# Side-chain changes in a minibinder against a KfrA-domain protein

A long, exposed helix offers a binder no deep pocket to fill. At this site on a bacterial KfrA N-terminal DNA-binding domain-containing protein, leucines and isoleucines lay interspersed with polar and charged side chains. The chemical problem was to cover a narrow, greasy surface while leaving its polar groups with partners, whether from the binder or from water. None of the binders described here was made or assayed, and all structures and binding effects were predicted.

Target sequence: MLRGKQLDEVIEQELQMMLVEGFEKSPISHKALHSRLTAKGYISGGLSTLSSVERKKLISLYVSEQISPLHLKTKEQQLYVNRKTRQALTDTNKNLRTQIDDLESQLNQNTETLINIIEEVKLRSNLKVDHLLAPHLLKKYLSQE

Starting binder sequence: MSIAEQFEELKRQFRRAAREVKRLKRMARAKPEGEGNRETAEIVRKMKRLLRLAQRIFRRIMRLIKELAAMNS

Predicted starting complex, target first:
């Protein structure tokens, strides 16, 4: 559950996603935003969680941006929301690329560890090969590992 | 299938998964930064599936190692 500034960041990220999705698919409202945040597990409280003056102002700004090229908006409001939307998409892309690097690193480490373990076990525990090798040759085979 | 053959097959599967992850990373990196979020998210999902497969292979290999240790002790 998120609170304070962390919640405010997630609220704006969600508003930006709703803006990109468009009015027909994802109309911005207090109820719709609350539903999305709850579904993602960011909040568990009621609609009052979004009722602060600052949060109401933010939601209203994004409602205005979403519902119109036809509504009058200041140039400053348009530039702010457009910049935040592009920033959110870029942040998402960076997060995805970081996940790719982490996943590759985990797999590479597991692969190297696992191959080393397999080769050690084969060398020491190959019962059919051990049966065929004299003890002094087995010692040589294991030490050349 | 013998234990030794099982180890070799599991090792080949693990190496194949590792090569596929590297290929998918190159595909994701070929896109300009900030573009193709949908395609990049799909690549992340494919890599997560491959990691889960590799983890299952790892657990199977660890089980075979324990079986060998028990037989040889």

The binder had 73 residues, arranged as two helices joined by a loop. Below, residues numbered 89 or higher are the target's, and all others are the binder's. Each round made one change to the baseline, meaning the best design up to that point.

## Round 1: Ala54Gln

There was reason to expect that Ala54Gln would make binding much stronger. On the binder's second helix, Ala54 had only grazed target Leu107. Glutamine packed against that leucine and hydrogen-bonded to its backbone, as well as to target Asn110 and Thr111, while binder Leu51 lost contact with Gln106. The longer side chain probably helped by bringing an amide to polar groups beyond alanine's reach. The change was carried forward.

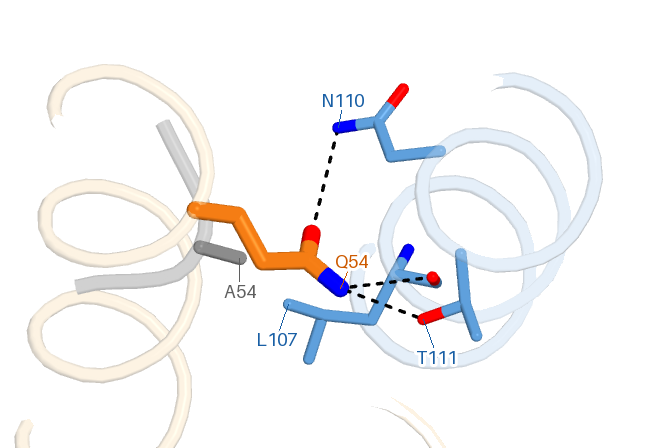
Ala54Gln by target Leu107, Asn110 and Thr111, with the old binder laid onto the new pose, the old side chain gray, the new one orange and target residues blue. Throughout, dashed lines are the polar contacts of just the one model drawn; the description keeps to bonds found in a majority of the models.

## Round 2: Thr40Leu

With Thr40Leu applied to the binder, predicted binding went up. Near the start of the second helix, threonine had rested on target Leu96 alone, whereas leucine also reached Arg97 and Ile100. A larger nonpolar side chain plausibly covered this greasy patch better. The pose shifted too: among other adjustments, binder Ala28 met target Ile100, and binder Phe14 traded Thr111 for Ile118. Leu40 joined Gln54 in the baseline.

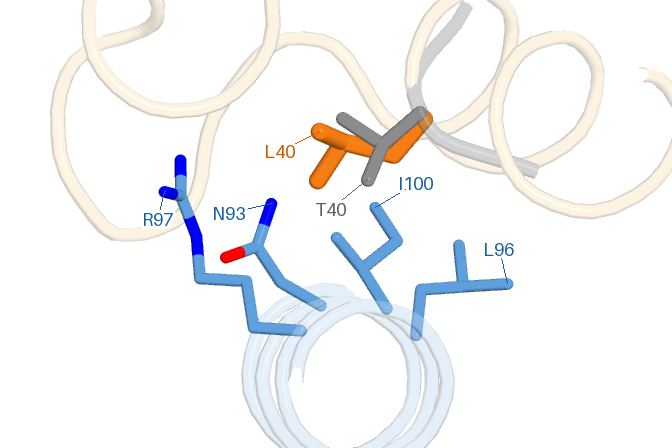
Thr40Leu, overlaid in the new pose, with target Asn93, Leu96, Arg97 and Ile100.

## Round 3: Lys25Ala

The Lys25Ala variant was predicted to bind about as well as the baseline. On the first helix, lysine had formed salt bridges with target Asp101 and Glu104. Alanine gave these up but still packed against Glu104. Binder Arg29 picked up a salt bridge to that glutamate, which may have offset the loss. The baseline kept Lys25.

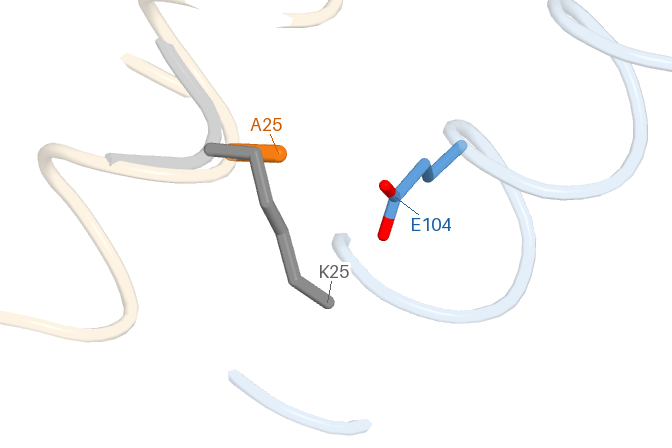
Lys25Ala, overlaid in the new pose, beside target Glu104.

## Round 4: Leu51Ser

Relative to the baseline, Leu51Ser left modelled affinity about level. From the second helix, leucine had lain against target Leu103, Gln106 and Leu107, while the small, polar serine merely brushed Leu107. Losing so much packing would ordinarily carry a cost, and the contacts did not explain why none appeared. The change was not adopted.

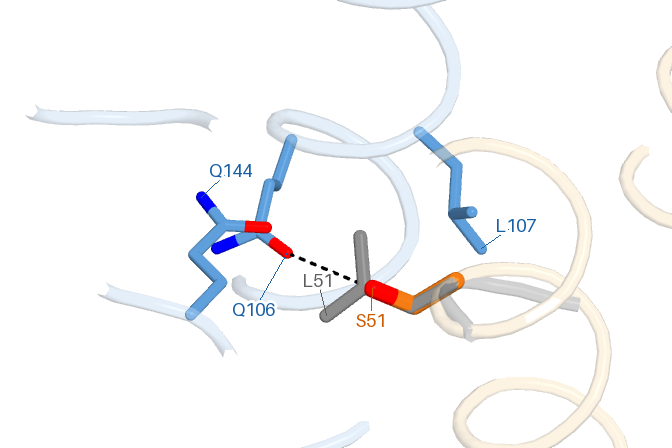
Leu51Ser, overlaid in the new pose, with target Gln106, Leu107 and Gln144.

## Round 5: Glu33Gln

In the predictions, the Glu33Gln mutant looked like a wash. The loop glutamate had made only glancing contact with target Asn93 and Arg97. Glutamine settled against Arg97, and binder Phe58 gained contact with target Tyr141. Since the glutamate had formed no salt bridge to the target, there was perhaps little to lose by removing its charge. Glu33 stayed.

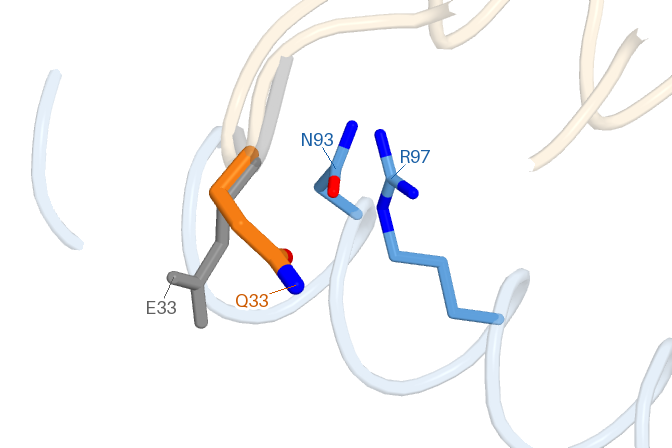
Glu33Gln, overlaid in the new pose, near target Asn93 and Arg97.

## Round 6: Asn37Phe

There were grounds to expect weaker binding from Asn37Phe. At the start of the second helix, asparagine had hydrogen-bonded to target Asn93 and the backbone of Leu89, while packing against Thr92, Asn93 and Leu96. Phenylalanine retained only the packing on Thr92 and Leu96. Its ring could not replace the amide's hydrogen bonds, which probably accounted for the decline. Asn37 was retained.

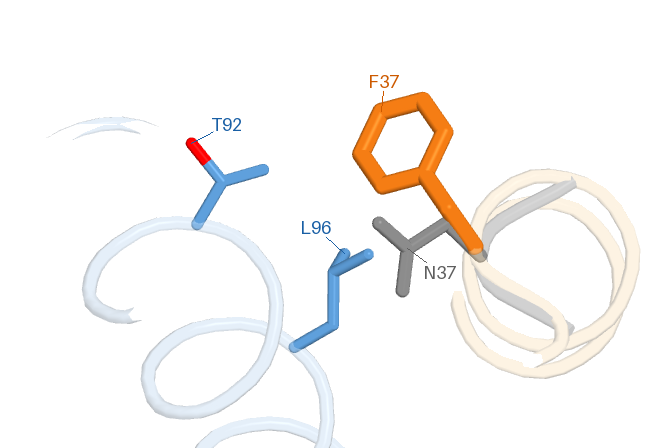
Asn37Phe, overlaid in the new pose, with target Thr92 and Leu96.

## Round 7: Glu8Asp

When Glu8Asp was applied, computed binding stayed essentially flat. Either acid at this first-helix position formed a salt bridge with target Lys122. The flexible lysine could presumably accommodate a partner shorter by one methylene group. The baseline was unchanged.

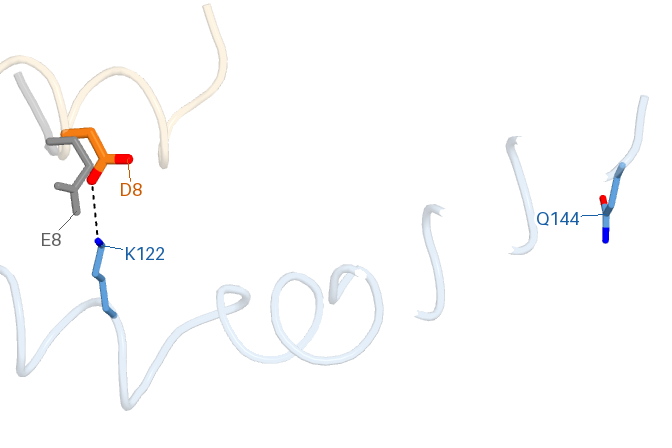
Glu8Asp with target Lys122 and Gln144.

## Round 8: Ala28Gln

The Ala28Gln variant was expected to bind far less avidly than the baseline. Near the end of the first helix, alanine had packed against target Ile100 and hydrogen-bonded through its backbone to Arg97. Glutamine found no lasting contact with the target. The pose shifted, and at the helix's other end, binder Phe7 left Ile118 and Val121 while Glu8 parted from Lys122. The longer side chain likely did not fit where the chains approached closely. Ala28 stayed.

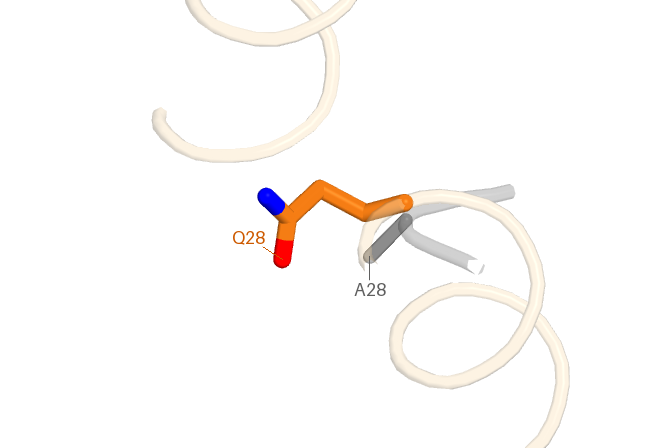
Ala28Gln, overlaid in the new pose, with no target residue near enough to draw.

## Round 9: Ile43Leu

Compared with the baseline, Ile43Leu sharply lowered predicted affinity. Both isomers packed against target Ile100 from the second helix, but with leucine the binder moved, breaking the salt bridges from its Glu8 to Lys122 and its Lys11 to Glu119. The local contact did not explain so large a loss. One possibility was that isoleucine's branching helped to seat the binder along the target. The change was dropped.

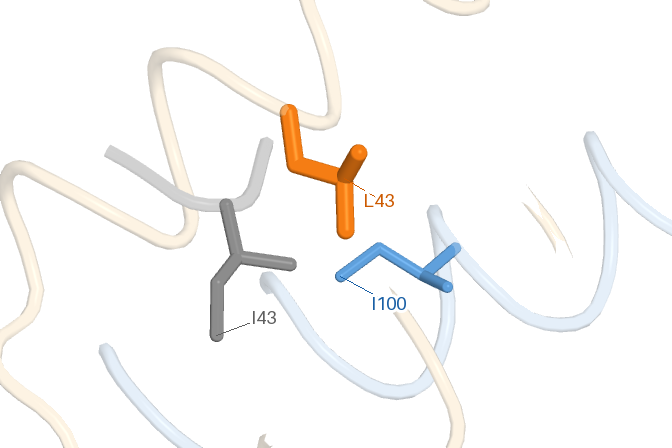
Ile43Leu next to target Ile100.

## Round 10: Leu40Phe

As modelled, the Leu40Phe mutant looked like a large step backward. The ring kept leucine's contacts with target Leu96 and Arg97 but exchanged Ile100 for Asn93. Although binder Met47 gained contact with Glu104, the loop lost its backbone hydrogen bonds from Pro32 to Arg97 and from Gly34 to Asn93. Taken with the threonine result, this suggested that position 40 needed enough reach to meet Ile100 without the bulk to disturb the loop. Leu40 remained.

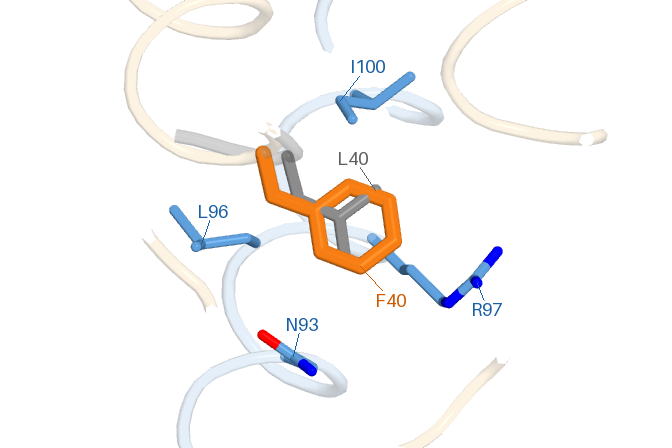
Leu40Phe among target Asn93, Leu96, Arg97 and Ile100.

## Round 11: Glu35Leu

There was reason to expect that Glu35Leu would weaken binding. This loop position kept its backbone hydrogen bond to target Asn93, but binder Ala28 and Lys31 lost theirs to Arg97. Farther away, binder Phe14 moved from Ile118 to Thr111. A hydrophobic side chain may have altered how the loop lay, with the cost falling on its neighbours. The baseline kept Glu35.

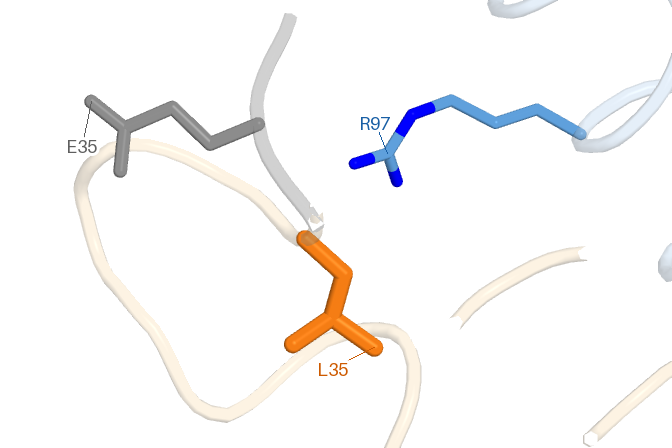
Glu35Leu, overlaid in the new pose, near target Arg97.

## Round 12: Ser2Asp

With Ser2Asp in place, predicted binding held about steady. At the binder's N-terminus, neither serine nor aspartate engaged the target consistently, so the added charge probably had nothing to act on. The change was not carried forward.

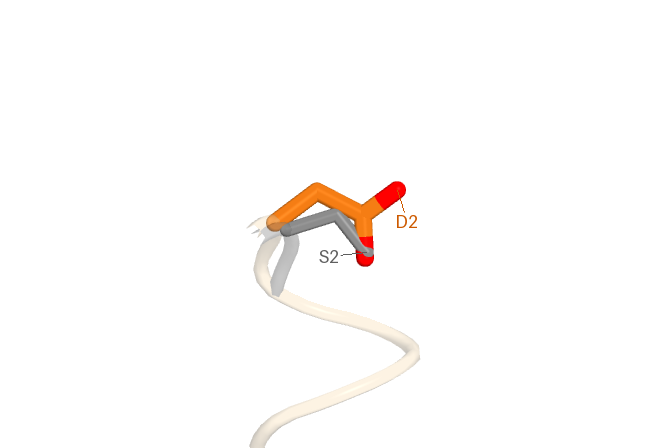
Ser2Asp, overlaid in the new pose, with no target residue within drawing distance.

## Round 13: Leu10Phe

The Leu10Phe variant was predicted to bind much less tightly than the baseline. On the first helix, leucine had just skimmed target Ile118, and phenylalanine made similarly faint contact with Thr111 in a shifted pose. Binder Phe7 came off Val121, and the salt bridges from binder Glu8 to Lys122 and Lys11 to Glu119 disappeared. The ring may have been too bulky for this end of the binder to lie as before. Leu10 was retained.

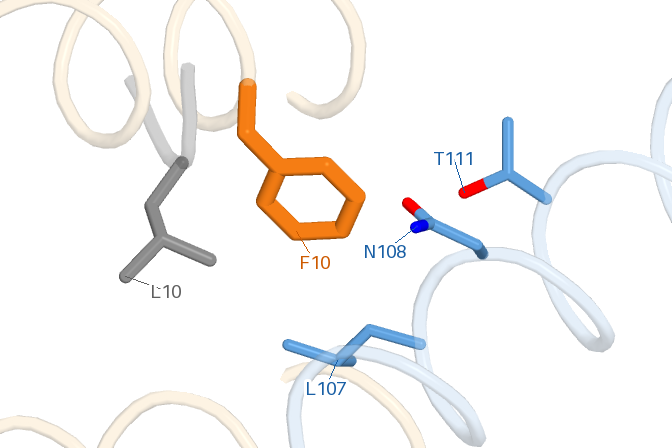
Leu10Phe, overlaid in the new pose, with target Leu107, Asn108 and Thr111.

## Round 14: Leu51Arg

Leu51Arg kept computed affinity near that of the baseline. Arginine preserved leucine's packing on target Leu103 and replaced its packing on Gln106 with a hydrogen bond. Contact with Leu107 was lost both here and at binder Leu50. As serine had also been tolerated, position 51 seemed to contribute little that depended on a particular side chain. Leu51 stayed.

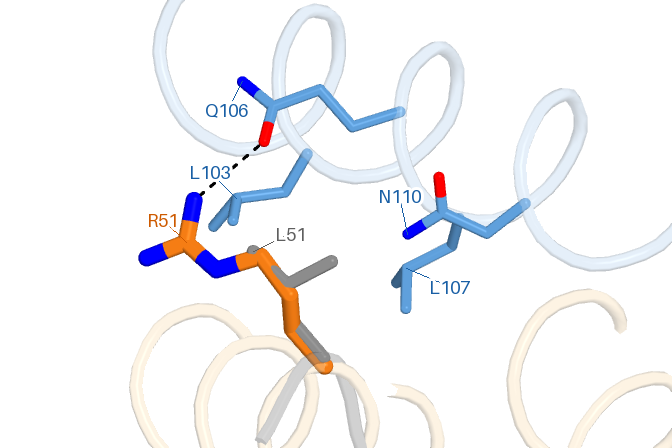
Leu51Arg, overlaid in the new pose, with target Leu103, Gln106, Leu107 and Asn110.

## Round 15: Val44Ile

On predicted binding, the Val44Ile mutant looked like an even trade. In the baseline, this second-helix valine had packed against target Ile100. Isoleucine also reached Leu96, Gln99 and Leu103, but binder Ala41 lost its hold on Leu96. The extra carbon may have partly redistributed the packing rather than strengthened it. The baseline kept Val44.

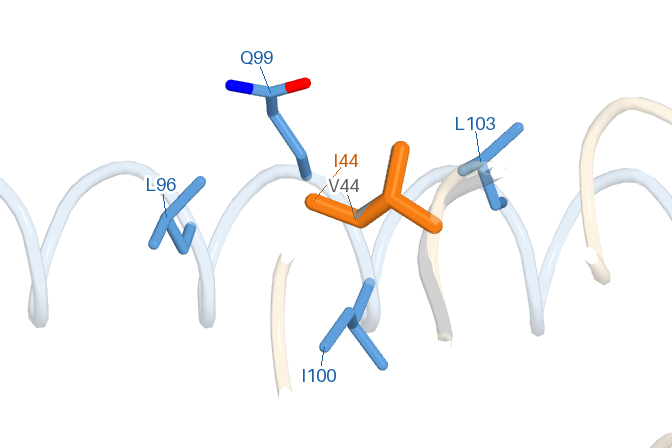
Val44Ile, overlaid in the new pose, with target Leu96, Gln99, Ile100 and Leu103.

## Round 16: Glu35His

Glu35His was expected to make binding neither appreciably stronger nor weaker. Like glutamate, histidine hydrogen-bonded to target Asn93 through its backbone. The nearby bonds to Arg97 that had been lost with leucine survived, suggesting that the loop did not require a negative charge here. The change was not adopted.

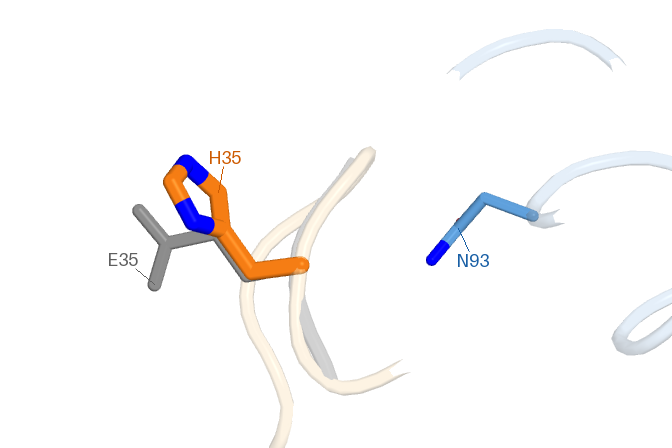
Glu35His, overlaid in the new pose, beside target Asn93.

## Round 17: Glu35Asp

When Glu35Asp was introduced, modelled binding stayed roughly flat. The shorter acid kept the backbone hydrogen bond to target Asn93. Glutamate, histidine and aspartate had now fared alike and leucine worse, so polarity appeared to matter more at this loop position than length or charge. Glu35 remained.

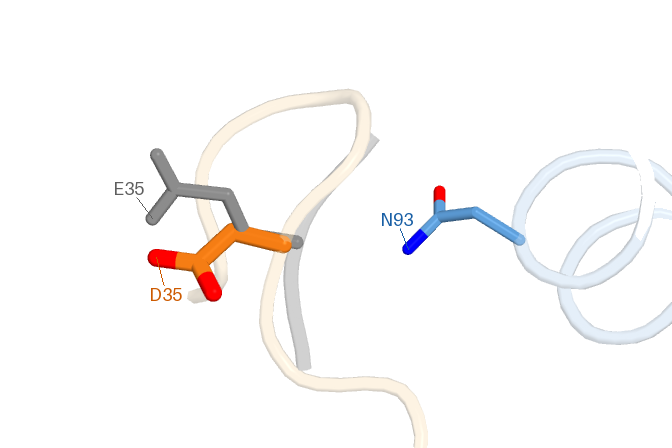
Glu35Asp, overlaid in the new pose, beside target Asn93.

## Round 18: Phe14Leu

The Phe14Leu variant was predicted to bind more avidly than the baseline. From the first helix, phenylalanine had packed against target Leu114, Ile115 and Ile118, whereas leucine met only Leu114 and Ile115. The contacts alone did not explain the gain, though a smaller, more adaptable side chain may have fitted better against these branched residues. The change was carried forward.

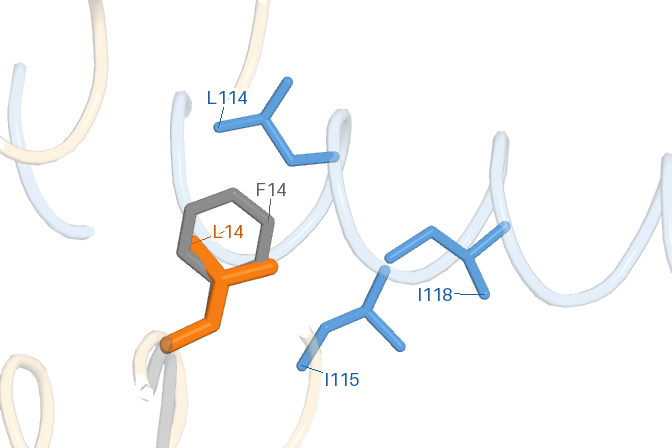
Phe14Leu, overlaid in the new pose, with target Leu114, Ile115 and Ile118.

## The resulting design

The best design overall combined Ala54Gln, Thr40Leu and Phe14Leu. It was predicted to bind far better than the starting design, and its interface was modelled with confidence.

Final binder sequence: MSIAEQFEELKRQLRRAAREVKRLKRMARAKPEGEGNRELAEIVRKMKRLLRLQQRIFRRIMRLIKELAAMNS

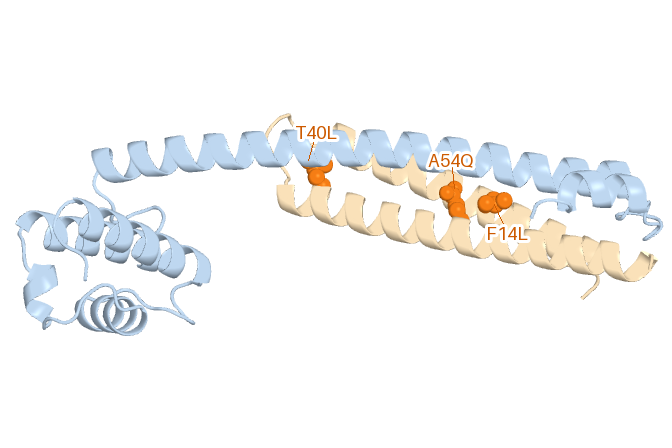
The whole final complex, with the target pale blue, the binder pale orange and the side chains that differ from the start as orange spheres.

## What this target wants from a binder

The predictions favored well-fitted nonpolar side chains along the target's hydrophobic stripe. Leucine was the best residue tried at binder position 40, against Leu96, Arg97 and Ile100, and at position 14, against Leu114 and Ile115. Around target Ile100, alanine was preferred at 28 and isoleucine at 43, while either valine or isoleucine served at 44. Binder Phe7, Val21, Met47, Phe58, Ile61 and Ile65 also covered the stripe but were never varied.

At the polar interruptions, the predictions favored amides: binder Gln54 facing Asn110, Thr111 and the backbone of Leu107, and binder Asn37 facing Asn93 and the backbone of Leu89. The loop held target Asn93 and Arg97 through its own backbone and did best with a polar residue at 35. Either acid at binder position 8 paired with Lys122, and positions 2, 25, 33 and 51 tolerated the replacements tried.

The changes to avoid, by these predictions, were added bulk at binder positions 10, 28 and 40, altered branching at 43, and hydrophobic replacements at 35 and 37. The largest predicted losses all came with broken contacts elsewhere in the interface, so the favored side chains were those that suited their own patch while leaving the rest of the binder seated along the helix.